A loop tyrosine, beside a helical surface of leucines and charged residues, marks this site on a hemerythrin family protein from Neptuniibacter.

Target sequence: MTITSELIWQDQQHQTLFQLIDEIKAEQVDLSTFTRLIDYAEHHFSLEELYMQQLNYPDYEAHFQAHNKFRNELLKMLDGHQEYTPELREMLASFLSEWLKRHIFGVDKRLEAYILASERK

Starting minibinder, 69 residues: SKSVLINQMLVSLLKVEIFRTLKPSEEERKFYIEELEKIEKLIEKNDDESLKKARKLIQKLIKKVKEKQ

This is the structural model for those sequences.
């Protein structure tokens, strides 16, 4: 298991998101799995947004817009489909996996560094 | 069954967008809560006509939310 952040809460949340994404790859997806993933992703984003606001994070707008783009793309993908099919499941799993990797190893790394510097002061 | 799943996922995402991103006023919150309750009751009823109505209301909310962004 590769650590994604020195912030224990952030790394734990990233690991939980990866676990939930692996669960949605199953053929017999349960609504509770998607609800848990969506709720947990929002919990994760909200905590990051809170830190960014409280610390007056210089890159707040770019990071917040990345979260909004994720929300909008997922909504658009689901709105474009009448039924949950195996094809949609694969599209969702691929999108979520790729997006999360880019987010964790991109903008989340910059936020991590800023929070750690602020906490050590 | 699978139409129910899509509708429920859409509702979950709309709740997040409305209440976490748009940060509506108290009047707007009341409107969104009432509409979402309507949609959830239709989904719970789970017949074909109710699910079609739920999807139409979901699509109206998506449009309204996009207009606010």
């Amino acid at each position: 298991m590769t650590i994604t952040s020195e912030l224990i809460w952030q790394d734990q949340q990233h690991q939980t998101l990866f676990q939930l994404i692996d669960e949605i790859k199953a053929e017999q997806v349960d609504l509770s799995t998607f609800t848990r993933l969506i709720d947990y992703a929002e919990h994760h984003f909200s905590l990051e947004e809170l830190y960014m606001q409280q610390l007056n994070y210089p890159d707040y707008e770019a990071h917040f817009q990345a979260h909004n783009k994720f929300r909008n793309e997922l909504l658009k993908m689901l709105d474009g489909h009448q039924e949950y099919t195996p094809e949609l499941r694969e599209m969702l799993a691929s999108f979520l996996s790729e997006w999360l990797k880019r987010h964790i190893f991109g903008v989340d790394k910059r936020l991590e560094a800023y929070i750690l510097a602020s906490e050590r002061k | 069954s699978k139409s129910v799943l899509i509708n429920q996922m859409l509702v979950s995402l709309l709740k997040v967008e409305i209440f976490r991103t748009l940060k509506p006023s108290e009047e707007e919150r009341k409107f969104y809560i009432e509409e979402l309750e309507k949609i959830e009751k239709l989904i719970e009823k789970n017949d074909d006509e109710s699910l079609k109505k739920a999807r139409k209301l979901i699509q109206k909310l998506i449009k309204k939310v996009k207009e606010k962004q």

All structures and outcomes here are computed, and none has been confirmed by experiment. Each variant changes the binder and is compared with its parent, the best design so far.

## Lysine at position 10

Does the p.Leu10Lys variant show enhanced predicted affinity over the parent?

Prediction: No, diminished. In binder helix 1, Leu10 rests against target Leu78 and Asp79. Lysine leaves the binder without a reliable placement, perhaps because a charge suits the leucine surface poorly.

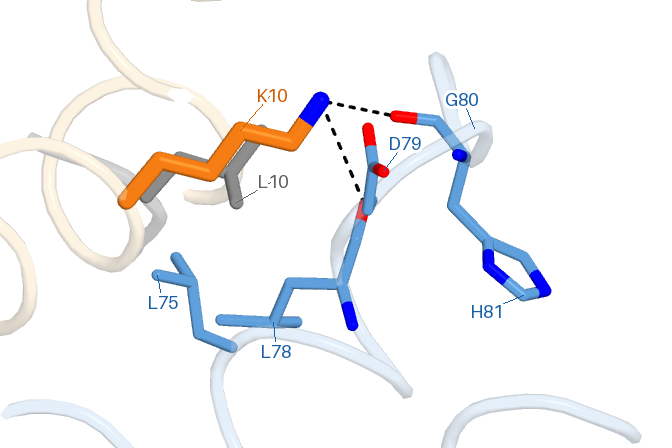
Position 10 in p.Leu10Lys, old side chain gray and new orange, with target residues including Leu78 and Asp79 in blue. Throughout, dashed lines are the polar contacts of just the one model drawn; the description keeps to bonds found in a majority of the models.

## Tryptophan at position 55

Does p.Arg55Trp give the binder better modelled affinity?

Prediction: No, poorer affinity. Arg55, in binder helix 3, hydrogen-bonds to the target backbone at Asp79 and His81. Tryptophan lies against target Gly80 and Gln82 instead, apparently a poor exchange for those bonds.

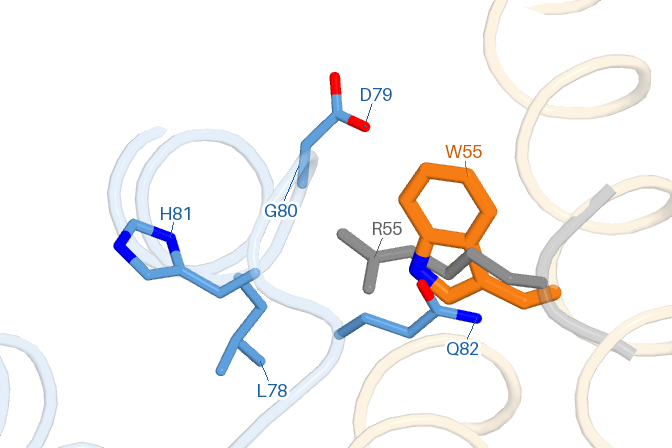
Change p.Arg55Trp beside target Asp79, Gly80, His81 and Gln82.

## Tryptophan at position 2

Is p.Lys2Trp expected to gain or lose affinity?

Prediction: It loses affinity. Near the start of binder helix 1, tryptophan keeps lysine's contact with target Tyr84 and adds Leu31. Binder Leu14 leaves target Leu75, however, which may outweigh the gain.

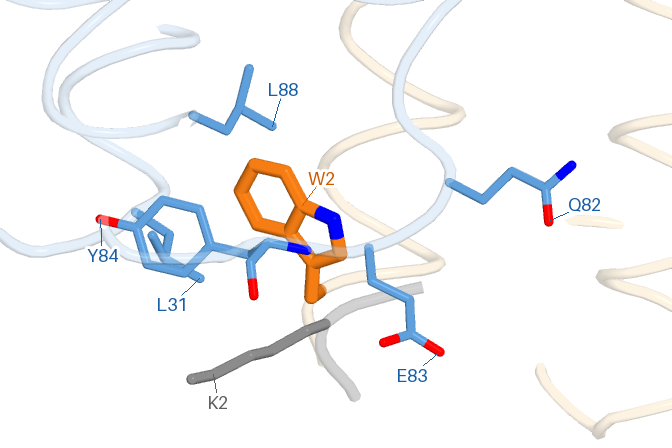
Change p.Lys2Trp near target Leu31 and Tyr84.

## Valine at position 21

Does p.Thr21Val enhance predicted affinity over the parent?

Prediction: Yes, greatly, and this variant becomes the parent. The helix 1 threonine only grazes target Phe64, Asn68 and Arg71, whereas valine settles against Arg71. Binder Lys2 gains contact with target Glu83 and a backbone-to-backbone hydrogen bond with Tyr84. Binder Ser12 bonds to target Thr35, though binder Arg20 loses its bond to target Ser46. Replacing a hydroxyl with a methyl may seat the whole helix better.

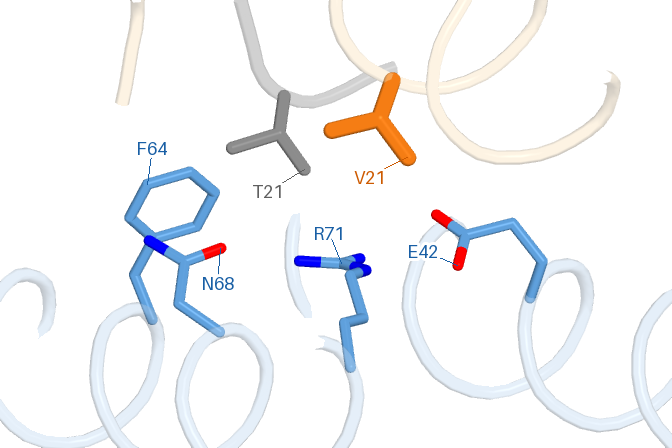
Change p.Thr21Val among target Phe64, Asn68 and Arg71.

## Glutamine at position 10

Does p.Leu10Gln give better computed affinity than the parent has?

Prediction: No, much poorer. Glutamine keeps leucine's contact with target Leu78 but not Asp79, and binder Ser12 loses its bond to target Thr35. A polar amide probably fits this spot badly.

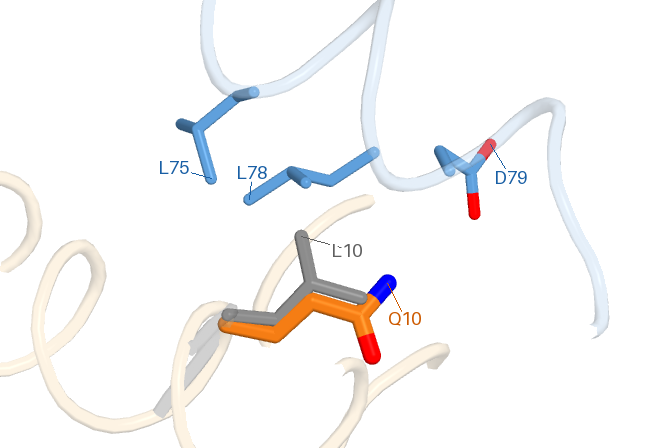
Change p.Leu10Gln beside target Leu75, Leu78 and Asp79.

## Leucine at position 6

Does p.Ile6Leu gain or lose modelled affinity?

Prediction: It loses affinity. Binder Ile6, in helix 1, touches target Glu83, Tyr84 and Leu88; leucine trades Tyr84 for Leu31. The binder shifts and loses its backbone bond to target Tyr84, suggesting that where the side chain branches matters.

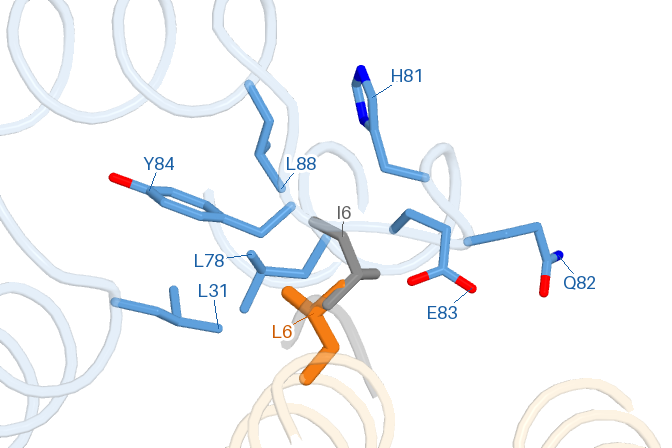
Change p.Ile6Leu among target Leu31, Glu83, Tyr84 and Leu88.

## Asparagine at position 6

Does the p.Ile6Asn variant show enhanced computed affinity?

Prediction: No, diminished. Asparagine bonds to the backbone of target His81 and touches Gln82 and Glu83, but gives up Tyr84 and Leu88. The new bond seems not to repay the lost hydrophobic packing.

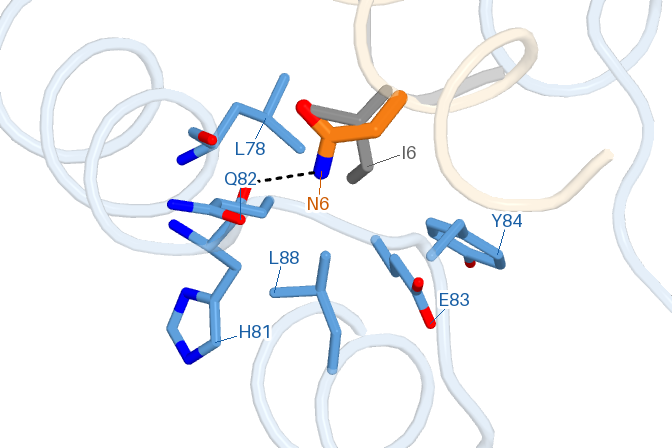
Change p.Ile6Asn near target His81, Gln82, Glu83 and Tyr84.

## Methionine at position 55

Does p.Arg55Met give the binder better predicted affinity?

Prediction: No, far poorer. In this parent, arginine adds a salt bridge with target Asp79 to its backbone bonds. Neutral methionine can supply neither and simply touches target Gln82, which may explain why the binder moves.

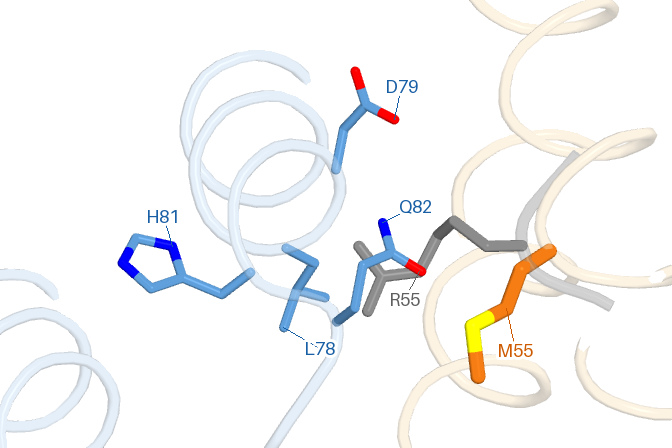
Change p.Arg55Met beside target Asp79, His81 and Gln82.

## Phenylalanine at position 10

Is p.Leu10Phe expected to gain or lose affinity?

Prediction: It loses a great deal. Leucine's fit against target Leu78 and Asp79 gives way to an uncertain binder placement. Phenylalanine is also hydrophobic, so shape probably matters too.

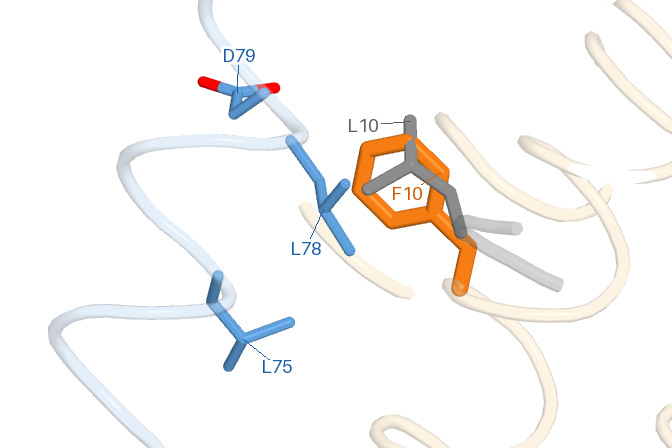
Change p.Leu10Phe near target Leu75, Leu78 and Asp79.

## Tryptophan at position 10

Does p.Leu10Trp enhance modelled affinity over the parent?

Prediction: No, it is sharply diminished. No dependable arrangement of the complex emerges. The double ring may be too bulky for leucine's place beside target Leu78 and Asp79.

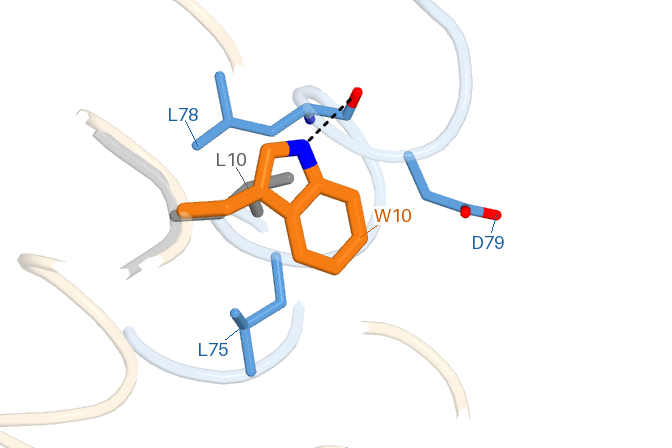
Change p.Leu10Trp with target Leu75, Leu78 and Asp79.

## Serine at position 10

Does p.Leu10Ser give better computed affinity?

Prediction: No, much poorer. Again the binder cannot be placed with confidence. Small, polar serine presumably cannot cover target Leu78 as leucine does.

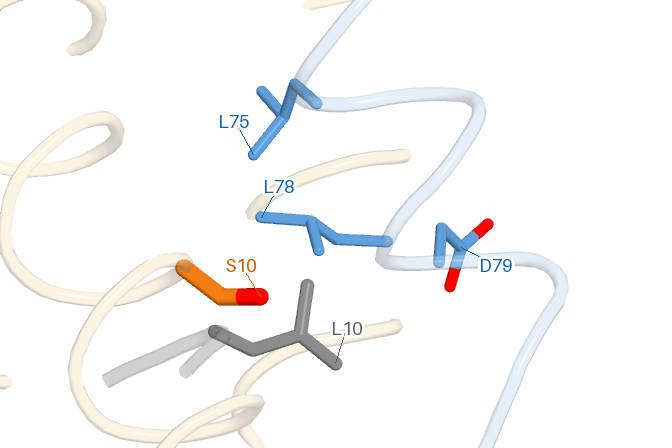
Change p.Leu10Ser beside target Leu75, Leu78 and Asp79.

## Lysine at position 20

Does p.Arg20Lys gain or lose predicted affinity?

Prediction: It loses affinity. Arg20, in binder helix 1, forms a salt bridge with target Asp39 and touches Glu42. Lysine pairs with target Glu42 and Glu49, bonds to Ser46 and meets Phe64, but approaches the positive Arg71. That repulsion, and a shift that breaks the backbone bond to target Tyr84, may outweigh the new pairings.

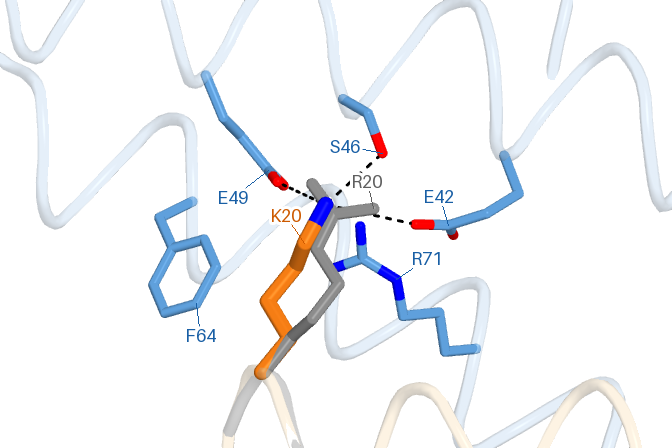
Change p.Arg20Lys near target Glu42, Glu49 and Arg71, with the old binder superimposed on the new pose.

## Proline at position 13

Does the p.Leu13Pro variant show enhanced modelled affinity?

Prediction: No, greatly diminished. Midway along binder helix 1, leucine nestles among target Ile38, Leu74 and Leu75. Proline touches target Arg71 and Leu75 from a shifted pose. Lacking a backbone amide hydrogen, it probably disturbs the helix as well as the packing.

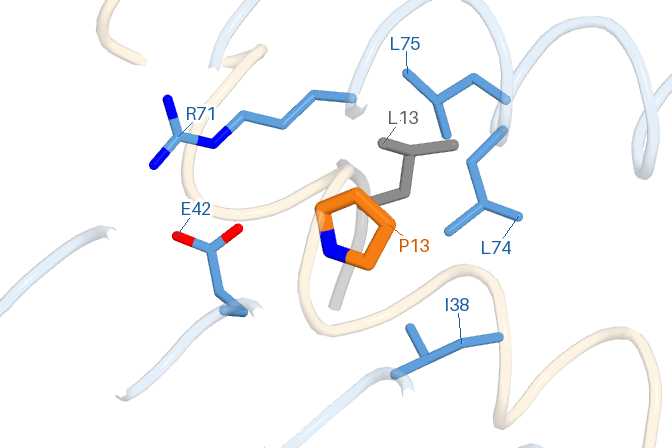
Change p.Leu13Pro near target Ile38, Arg71, Leu74 and Leu75, with the old binder overlaid on the new pose.

## Leucine at position 55

Does p.Arg55Leu give better predicted affinity than the parent has?

Prediction: No, far poorer. Leucine touches target Gln82, the polar links to Asp79 and His81 vanish, and the binder shifts. This loop appears to favor arginine's charge and hydrogen-bond donors.

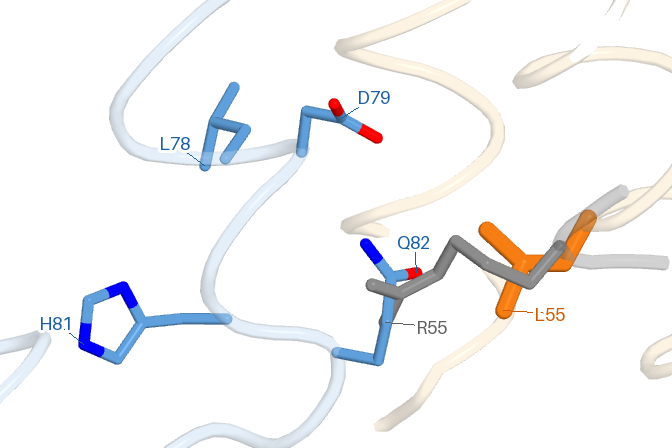
Change p.Arg55Leu beside target Asp79, His81 and Gln82.

## Tyrosine at position 10

Is p.Leu10Tyr expected to gain or lose affinity?

Prediction: It loses heavily. Tyrosine keeps target Leu78, reaches Leu75 and bonds to the backbone of Leu78 and Asp79. Yet binder Glu17 and Arg20 lose their salt bridges, and binder Arg55 its backbone bond to target Asp79. Accommodating the ring seems to unsettle other contacts.

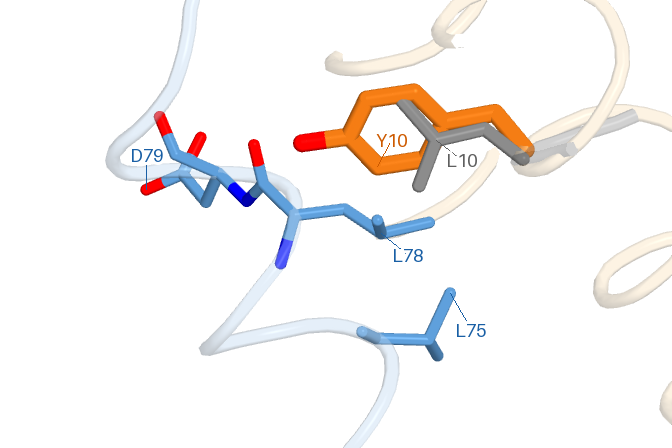
Change p.Leu10Tyr with target Leu75, Leu78 and Asp79.

## Leucine at position 69

Does p.Gln69Leu enhance computed affinity over the parent?

Prediction: No, it is comparable, and the parent stays. In the binder's terminal loop, glutamine hydrogen-bonds to target Asn72, while leucine finds no lasting partner. That bond probably contributes little.

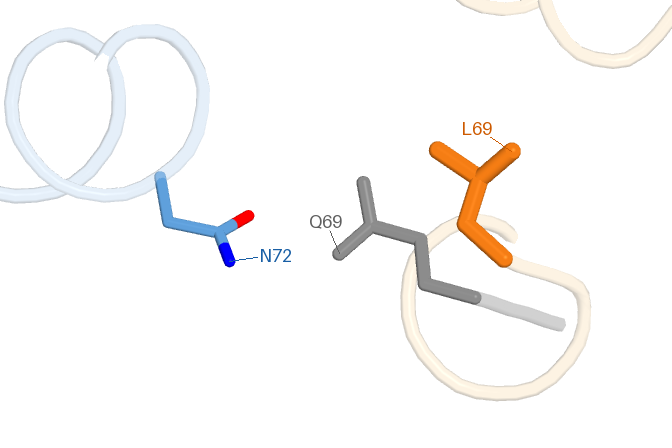
Change p.Gln69Leu near target Asn72.

## Valine at position 6

Does p.Ile6Val give the binder better modelled affinity?

Prediction: Yes, better affinity, and this variant becomes the parent. Valine keeps target Glu83 and Tyr84 and trades Leu88 for Gln82, whose backbone now bonds to binder Ser3. Binder Glu17 loses its salt bridge with target Arg71. Branched like isoleucine but smaller, valine may let the helix sit closer to the loop.

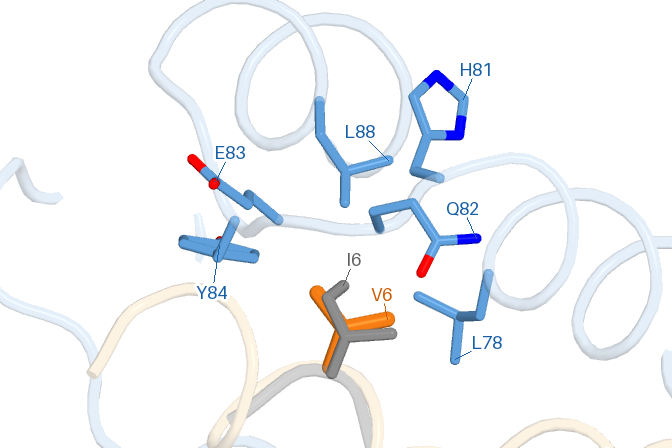
Change p.Ile6Val among target Gln82, Glu83, Tyr84 and Leu88.

## Arginine at position 69

Does p.Gln69Arg gain or lose predicted affinity?

Prediction: Neither; affinity is about unchanged, and glutamine stays. Arginine preserves the bond to target Asn72 and adds contact with Arg71, while binder Leu14 leaves target Leu75. This end of the binder seems tolerant.

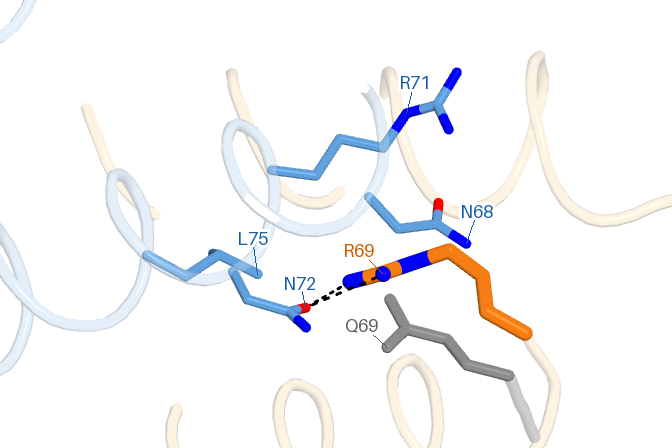
Change p.Gln69Arg beside target Arg71 and Asn72.

## Phenylalanine at position 14

Does the p.Leu14Phe variant show enhanced computed affinity?

Prediction: No, greatly diminished. Both side chains reach target Leu75 from helix 1, but with phenylalanine, binder Arg55 loses its salt bridge to target Asp79, and binder Glu17 its contact with target Arg71. The larger ring may nudge these partners apart.

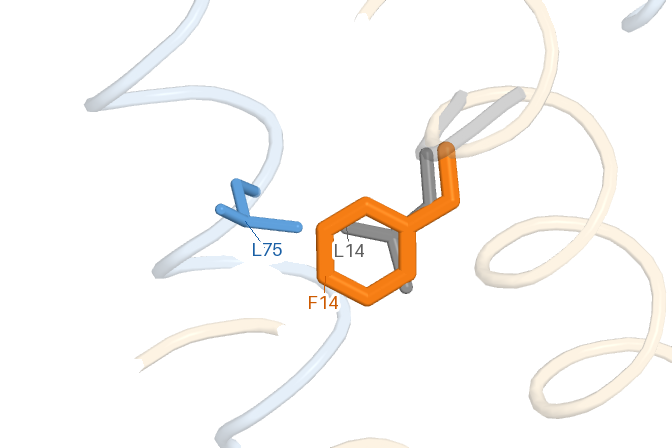
Change p.Leu14Phe beside target Leu75.

## The resulting design

The best design carries p.Ile6Val and p.Thr21Val. Its interface is confidently modelled, and its predicted affinity is far better than that of the starting binder.

Final sequence: SKSVLVNQMLVSLLKVEIFRVLKPSEEERKFYIEELEKIEKLIEKNDDESLKKARKLIQKLIKKVKEKQ

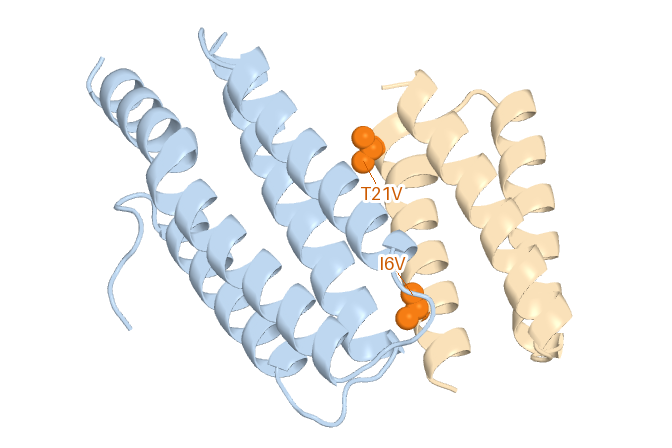
The final complex, target pale blue and binder pale orange, with the side chains from p.Ile6Val and p.Thr21Val as orange spheres.

## What does this target want from a binder?

The predictions favor a helix whose Leu10, Leu13 and Leu14 cover target Ile38, Leu74, Leu75 and Leu78. Binder position 10 looks especially selective, with leucine outperforming every charged, polar and aromatic replacement tried. Small, branched, nonpolar side chains are favored toward both ends of this helix: Val6 against target Gln82 to Tyr84, and Val21 against target Glu42 and Arg71.

Around that core, the predictions favor binder Arg55 holding target Asp79 and the loop backbone, binder Arg20 pairing with target Asp39, and a pose that preserves the backbone bond from binder Lys2 to target Tyr84. Binder position 69 appears to matter little. They argue against aromatic rings at binder positions 2, 10 and 14, proline at 13, leucine or asparagine at 6, lysine at 20 and hydrophobic replacements at 55.